# Shaping a minibinder for ornithine cyclodeaminase

Our target is ornithine cyclodeaminase from *Lawsonella clevelandensis*.

Target sequence: MRILSFNTIDSFARNHLEAATMVEWVEDALTHKQEAILPAKTEVDLDERLLGCPGTGFYDVMPAIVPHLGIAGTKLVDGFPQRSPSVAAEITVTDLATGELLALVDGTWITAWRTGAVAAHSALTFANTHPTTNAHAVTNARPTDGSSSNGSPTDGSSADSNYADMQRIGIVGLGNTAVTFLHIMASAHPERFYEVTVLQYKDQHERFAERFTGFPNVVLPICAS

Starting minibinder: MIKISKEVKFVLEVLRLLGKDALEARDKDEKEYQKYRNAFKFQYHGGKGAIDYEKYKGLIDEDDVEKVYKIIDEELEEIE

The predicted pose of the binder on its target:
């Protein structure tokens, strides 16, 4: 059995894990979902009486059988108000053929980045199926009125490529999932340009924008303060 | 009067297209159906705070892609 800590997973991910690979893992899981056995989670609420302190917590267990990978697994995720960070997770990985426990894996990193990867896969699934669709239904009617509509082909300039590849993204809530999602999108497809609109909640949009100054393919319109 | 921002309309249009893709794949290509259904489900959960959640509350089962798609399609036609 191997024990994989948060620091081990985080170091591996930073040094060896490509964002595109995380998206591919999400698609692999989705396309084999009918073969998997994915029971509903078991949840225990932890109230102040049980905890002996102010606040609430939870204790959740999620088993899975994943035949196409030859594994069985269980995720334990819990929240304790006196712990910092309050939420932590552990994942067991068992060999489905032998019943041997192969690994105990820290689930904290995986929980955050898996959620972002699911969001990214969803957005990429839409973008790949509808590459020319924009949220400008009125504006889309206007391109048919353009002077070049009479069969002048685009010469394939880099400017035309940039415009054709622009994706518009709306983000509600600027929590950890929004950060992991946009990191995955920008890293997995550096050839695509993302115009990101965020709803203003106090100063959160400025802190969010600062995290993406190193991504030339991410455009955050300035929200006038 | 400010009920329908361009962001809300964009969310509804994305949901309509993903719902249509899922319904077209259903009973024809299970792998494609699961991809589009998951994308629809994720965008629905992420977008329902921006769209009037009370209007969709009776349709909380996101596994009922067809019902949610029909309501979204009708709502977009009413806006237009």

Every structure and binding effect we discuss is a computed prediction, not a measurement.

## 1. L17V, R37K and F42L

We begin with three changes at once. On the binder's first helix, Leu17 rests against the target's Phe126 and His130. On its second, Arg37 sits near the target's like-charged Lys33, and Phe42 covers the target's Val118, Ala119 and Ser122.

This mutant should bind far less avidly than the starting design, which remains the current lead. No reliable docked arrangement emerges. Shrinking two hydrophobic side chains may be costly, but we cannot single out any one change.

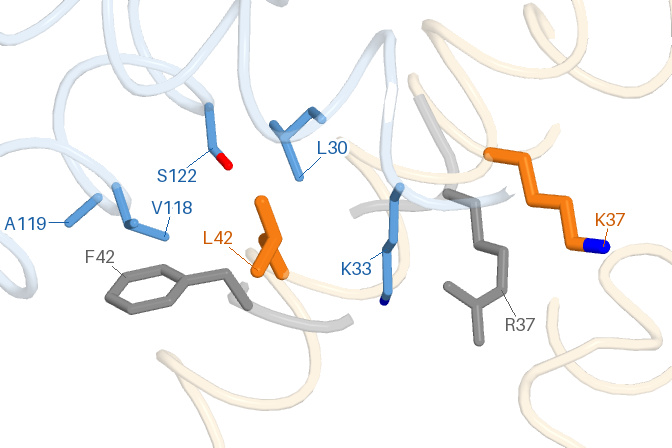
F42L and R37K beside target Leu30, Lys33, Val118, Ala119 and Ser122, with old side chains gray, new ones orange and target residues blue. The close-ups each come from a single predicted structure, whose polar contacts are dashed; the text goes by what most predictions agree on, which may be fewer bonds.

## 2. K35Y

The binder's Lys35, on helix 2, forms a salt bridge with the target's Glu27 and touches its Thr31 and His121.

Where K35Y is made, predicted affinity falls sharply, so we keep the lysine. Again, the binder cannot be placed with confidence. Presumably a rigid, neutral ring is a poor substitute for a flexible chain carrying positive charge toward a glutamate.

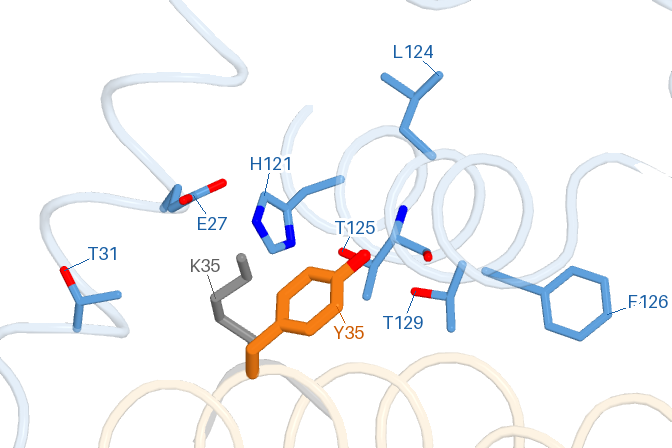
K35Y, laid onto the earlier design's pose, near target Glu27, Thr31, His121 and Thr125.

## 3. F42W

Now we enlarge the binder's Phe42, the ring over target Val118, Ala119 and Ser122.

For this variant, computed affinity roughly matches the current lead, and phenylalanine stays. The binder shifts, and tryptophan keeps the old contacts while reaching target Thr115 and Asn140, with a backbone hydrogen bond to the latter. The site seems to have room for a bigger ring, though the extra contacts bring no clear gain.

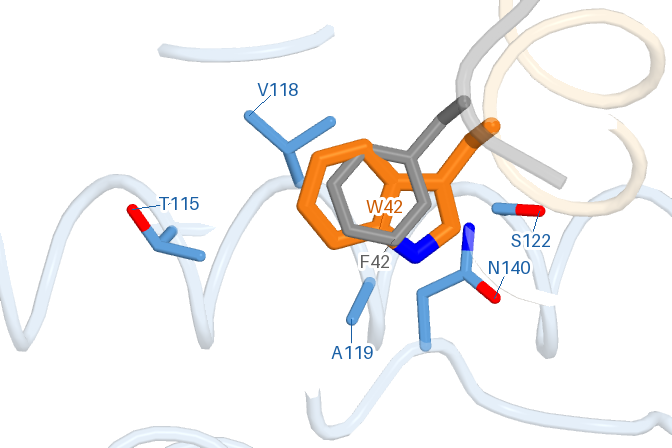
F42W with target Thr115, Val118, Ala119, Ser122 and Asn140.

## 4. F10A, L17I and A39L

On helix 1, binder Phe10 touches target Ala135, and binder Leu17 touches target Phe126 and His130. On helix 2, binder Ala39 lies against target Ser122 and Thr125, its backbone hydrogen-bonded to the serine.

The triple mutant should bind much less avidly than the current lead, and we drop it. It has no dependable bound structure. Leucine could crowd the close approach at position 39, but either companion change could also be responsible.

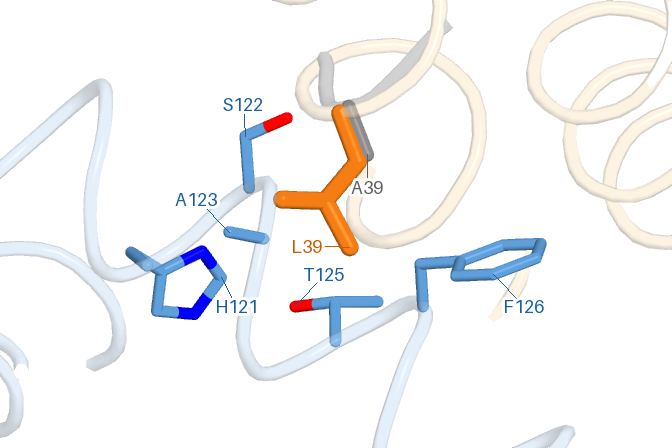
A39L, laid onto the earlier design's pose, near target Ser122, Thr125 and Phe126.

## 5. L17E

Here we change binder Leu17 alone, where it meets the rings of target Phe126 and His130.

With L17E, modelled affinity drops steeply, and leucine stays. The complex is too uncertain for us to read contacts. A likely cost is putting a carboxylate, which prefers water, against an aromatic surface.

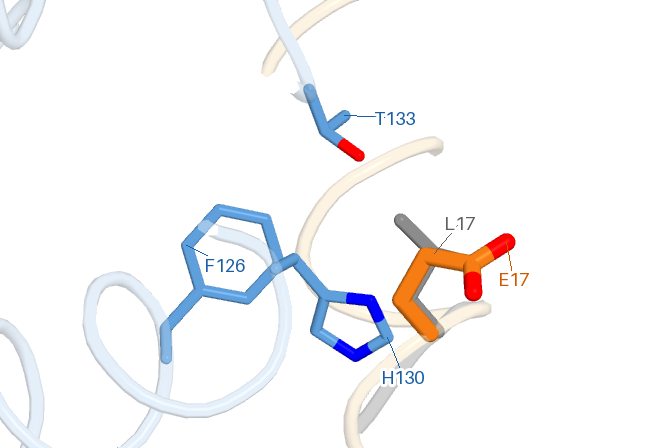
L17E, laid onto the earlier design's pose, with target Phe126, His130 and Thr133.

## 6. F10N

Next is binder Phe10 by itself, a large ring against Ala135 in a target loop.

This variant shows increased predicted affinity and becomes the current lead. Asn10 lies against target His136 and hydrogen-bonds to its backbone. The binder also shifts, bringing its Tyr53 onto target Leu199. Loops often expose backbone groups, and a small amide can probably satisfy one that a phenyl ring cannot.

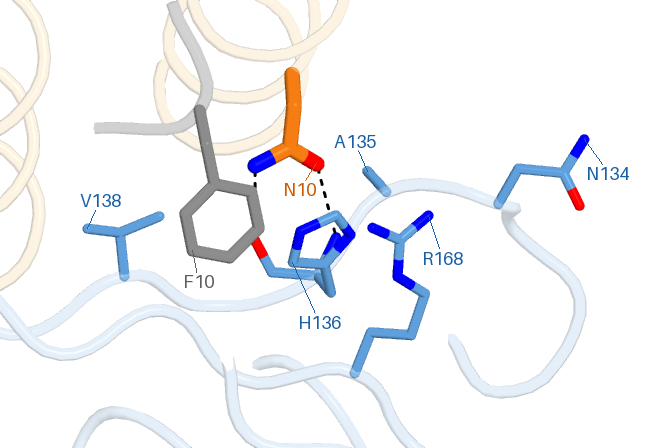
F10N beside target Asn134, Ala135 and His136.

## 7. E30P, N38H and G49E

These changes all fall on helix 2. Binder Glu30 touches target Gln34, binder Asn38 touches target Leu30, and binder Gly49 only grazes target Val172.

The mutant should bind far more avidly than the current lead, so we carry all three forward. Pro30 has no lasting target contact, His38 stays on Leu30, and Glu49 now leans on Val172. As the binder resettles, its Tyr53 reaches target Gln200, while its Lys35 gains target Thr125 and loses the Glu27 salt bridge. Filling the space beside Val172 may help, as may replacing a helical glycine, but we cannot divide the credit.

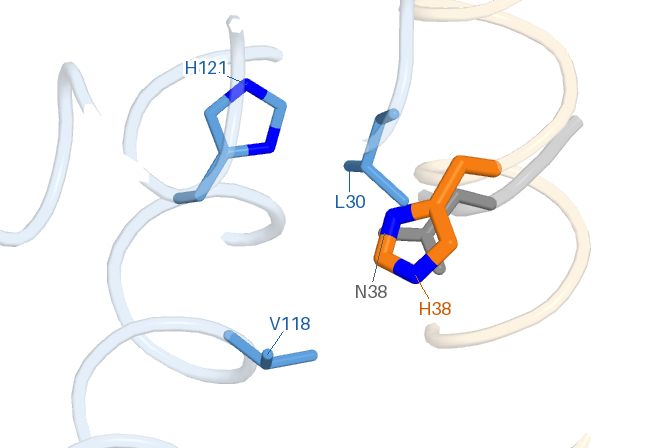
N38H with target Leu30, Val118 and His121.

## 8. K31V

The binder's Lys31, on helix 2, lies against the target's Thr31.

Where valine replaces it, predicted affinity slips, and we keep lysine. Val31 still touches the threonine, although binder Glu49 loses target Val172. Perhaps this spot prefers a flexible, charged side chain to a hydrophobic one.

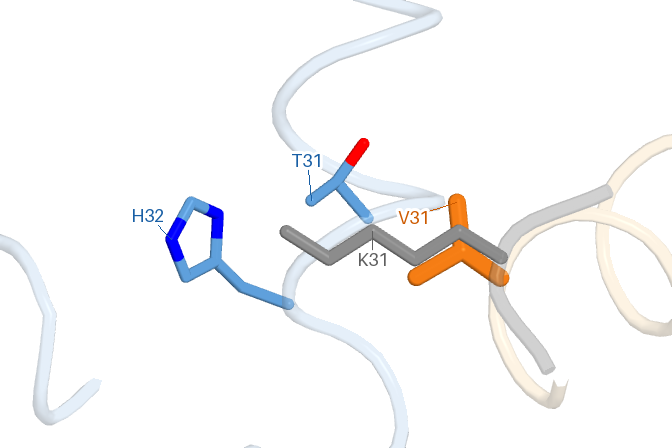
K31V beside target Thr31 and His32.

## 9. Q34Y

One turn along, the binder's Gln34 touches a target glutamine, also numbered 34.

For variant Q34Y, computed affinity rises, giving us a new lead. The tyrosine spans both Lys33 and Gln34 of the target, and binder Lys35, Ala39 and Glu49 pick up target His121, Ser122 and Asn140, respectively. A broad ring plausibly makes a good shelf for long target side chains, while its hydroxyl tolerates water.

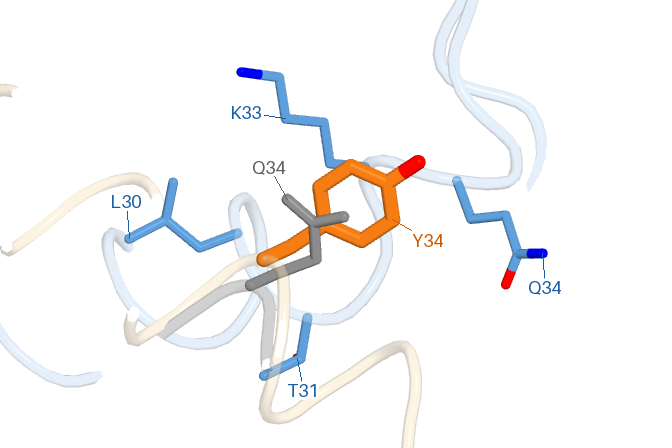
Q34Y with target Leu30, Thr31, Lys33 and Gln34.

## 10. L17I

We return to binder Leu17, against target Phe126 and His130, and swap it for its isomer.

The L17I mutant should bind far less avidly than the current lead, so leucine remains. Isoleucine touches the same residues, so the contacts don't explain the loss. Branching nearer the backbone may spoil the fit or strain the helix. Taken with L17E, this suggests that both shape and hydrophobicity matter.

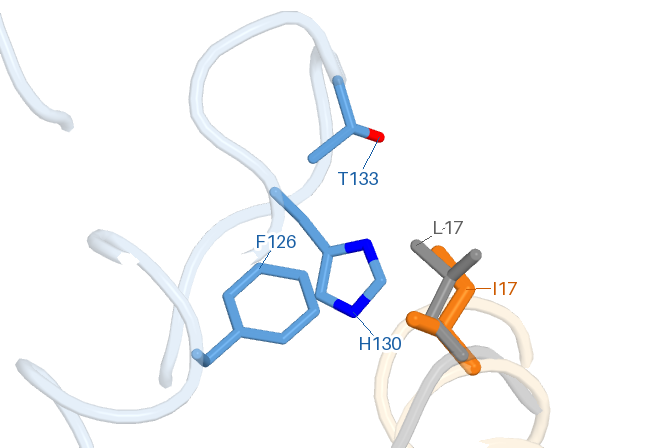
L17I with target Phe126, His130 and Thr133.

## 11. F42D

In the current lead, binder Phe42 covers target Val118, Ala119, Ser122 and Thr139.

With aspartate here, expected affinity declines, and we retain the ring. Asp42 reaches only Ser122, and binder Ala39 and Gln43 both lose their hydrogen bonds to that serine. Since tryptophan is tolerated, we can infer that this patch wants broad nonpolar cover, which may also steady the neighbouring polar contacts.

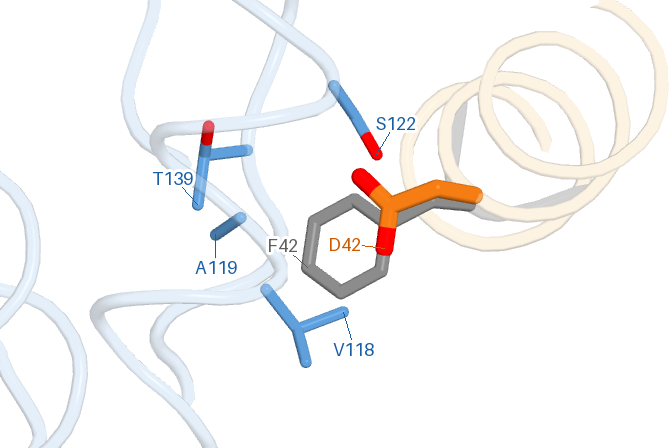
F42D with target Val118, Ala119, Ser122 and Thr139.

## 12. K31L

Back at binder Lys31, beside target Thr31, we try leucine.

This variant has greatly decreased predicted affinity, and the current lead stands. Leu31 keeps the threonine contact, but binder Val14 loses target His136, binder Tyr34 loses target Lys33, and binder Ala39 loses its backbone hydrogen bond to target Ser122. As with valine, the local contact survives while others give way, hinting that lysine helps seat the whole binder.

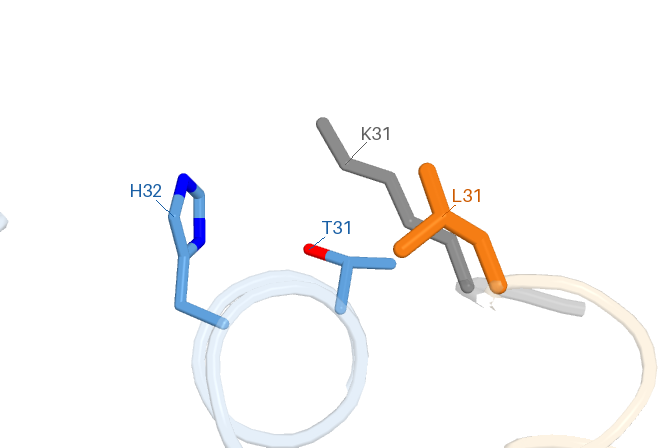
K31L beside target Thr31 and His32.

## 13. E32A

The binder's Glu32 is on helix 2 and makes no persistent contact with the target.

The E32A mutant should bind more avidly, and it takes over as the current lead. Alanine makes no steady contact either. However, binder Lys35 regains its salt bridge to target Glu27, while binder Glu49 lies less snugly against target Arg142. The effect is presumably indirect: alanine favours helices, and removing a nearby negative charge may free Lys35 to face the target.

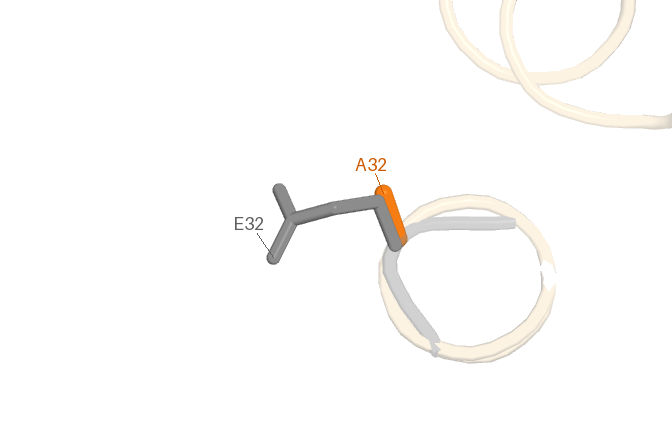
E32A, with no target residue close enough to be drawn.

## 14. N10L

Binder Asn10 now touches target Ala135 and His136, hydrogen-bonding to the histidine, including its backbone.

Where N10L is made, modelled affinity plunges, so asparagine stays. Leucine touches the same residues but cannot make those bonds. Binder Glu13 and Val14 lose their contacts with that loop, and binder Glu49 loses its salt bridge to target Arg142. With both leucine and phenylalanine faring worse than asparagine, hydrogen bonding looks like what counts here.

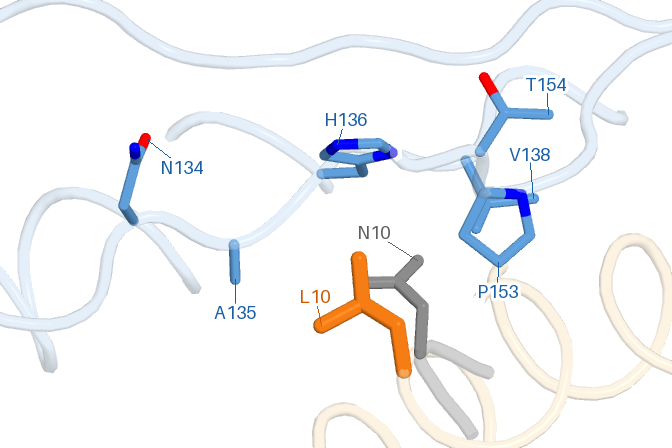
N10L beside target Asn134, Ala135, His136 and Val138.

## 15. Q43S

Binder Gln43, on helix 2, hydrogen-bonds to target Ser122 and the backbone of target Val138, and rests on target Ala137.

For this variant, predicted affinity is far below the current lead, and we keep glutamine. Ser43 only brushes target Val138 and Thr139. The binder shifts, its Glu49 leaving target Val172 and its Tyr53 leaving target Tyr201. Serine is polar, but apparently too short to bridge the target's helix and strand.

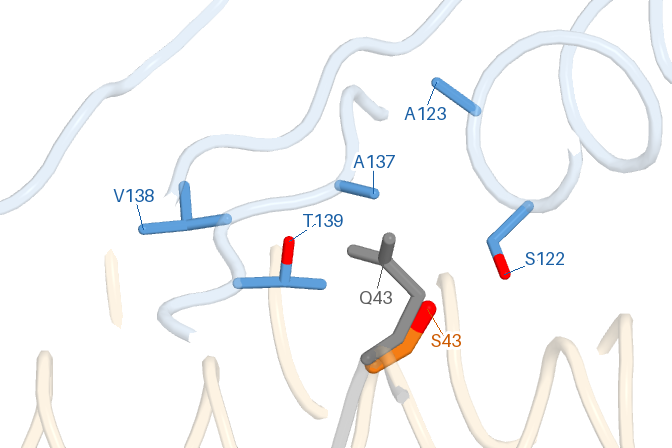
Q43S with target Ser122, Ala137, Val138 and Thr139.

## What this target wants

Our best design carries F10N, E30P, E32A, Q34Y, N38H and G49E. It is predicted to bind far better than the start, through a confidently modelled interface.

Final sequence: MIKISKEVKNVLEVLRLLGKDALEARDKDPKAYYKYRHAFKFQYHGGKEAIDYEKYKGLIDEDDVEKVYKIIDEELEEIE

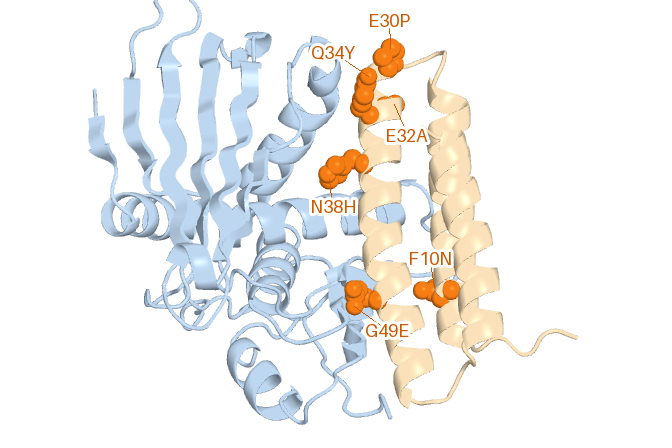
The final complex, with the target pale blue, the binder pale orange and side chains that differ from the start as orange spheres.

The predictions favor a hydrophobic centre on the binder: leucine specifically at 17, against target Phe126 and His130, and a large aromatic at 42, over target Val118 and Ala119. Alongside, they favor amides that reach target backbone, with Asn10 bonding to His136 and Gln43 linking Val138 with Ser122.

Along the target helix running through Glu27 to Gln34, they favor binder lysines at 31 and 35 and tyrosine at 34, with alanine at the non-contacting position 32. Binder Pro30, His38 and Glu49 are supported only as a set, with Glu49 pairing with target Arg142 in the final model.

They argue against acids at binder positions 17 and 42, isoleucine at 17, a short side chain at 43, and greasy replacements for Asn10 or either lysine. Above all, they favor matching each patch's shape and polarity over simply adding hydrophobic surface.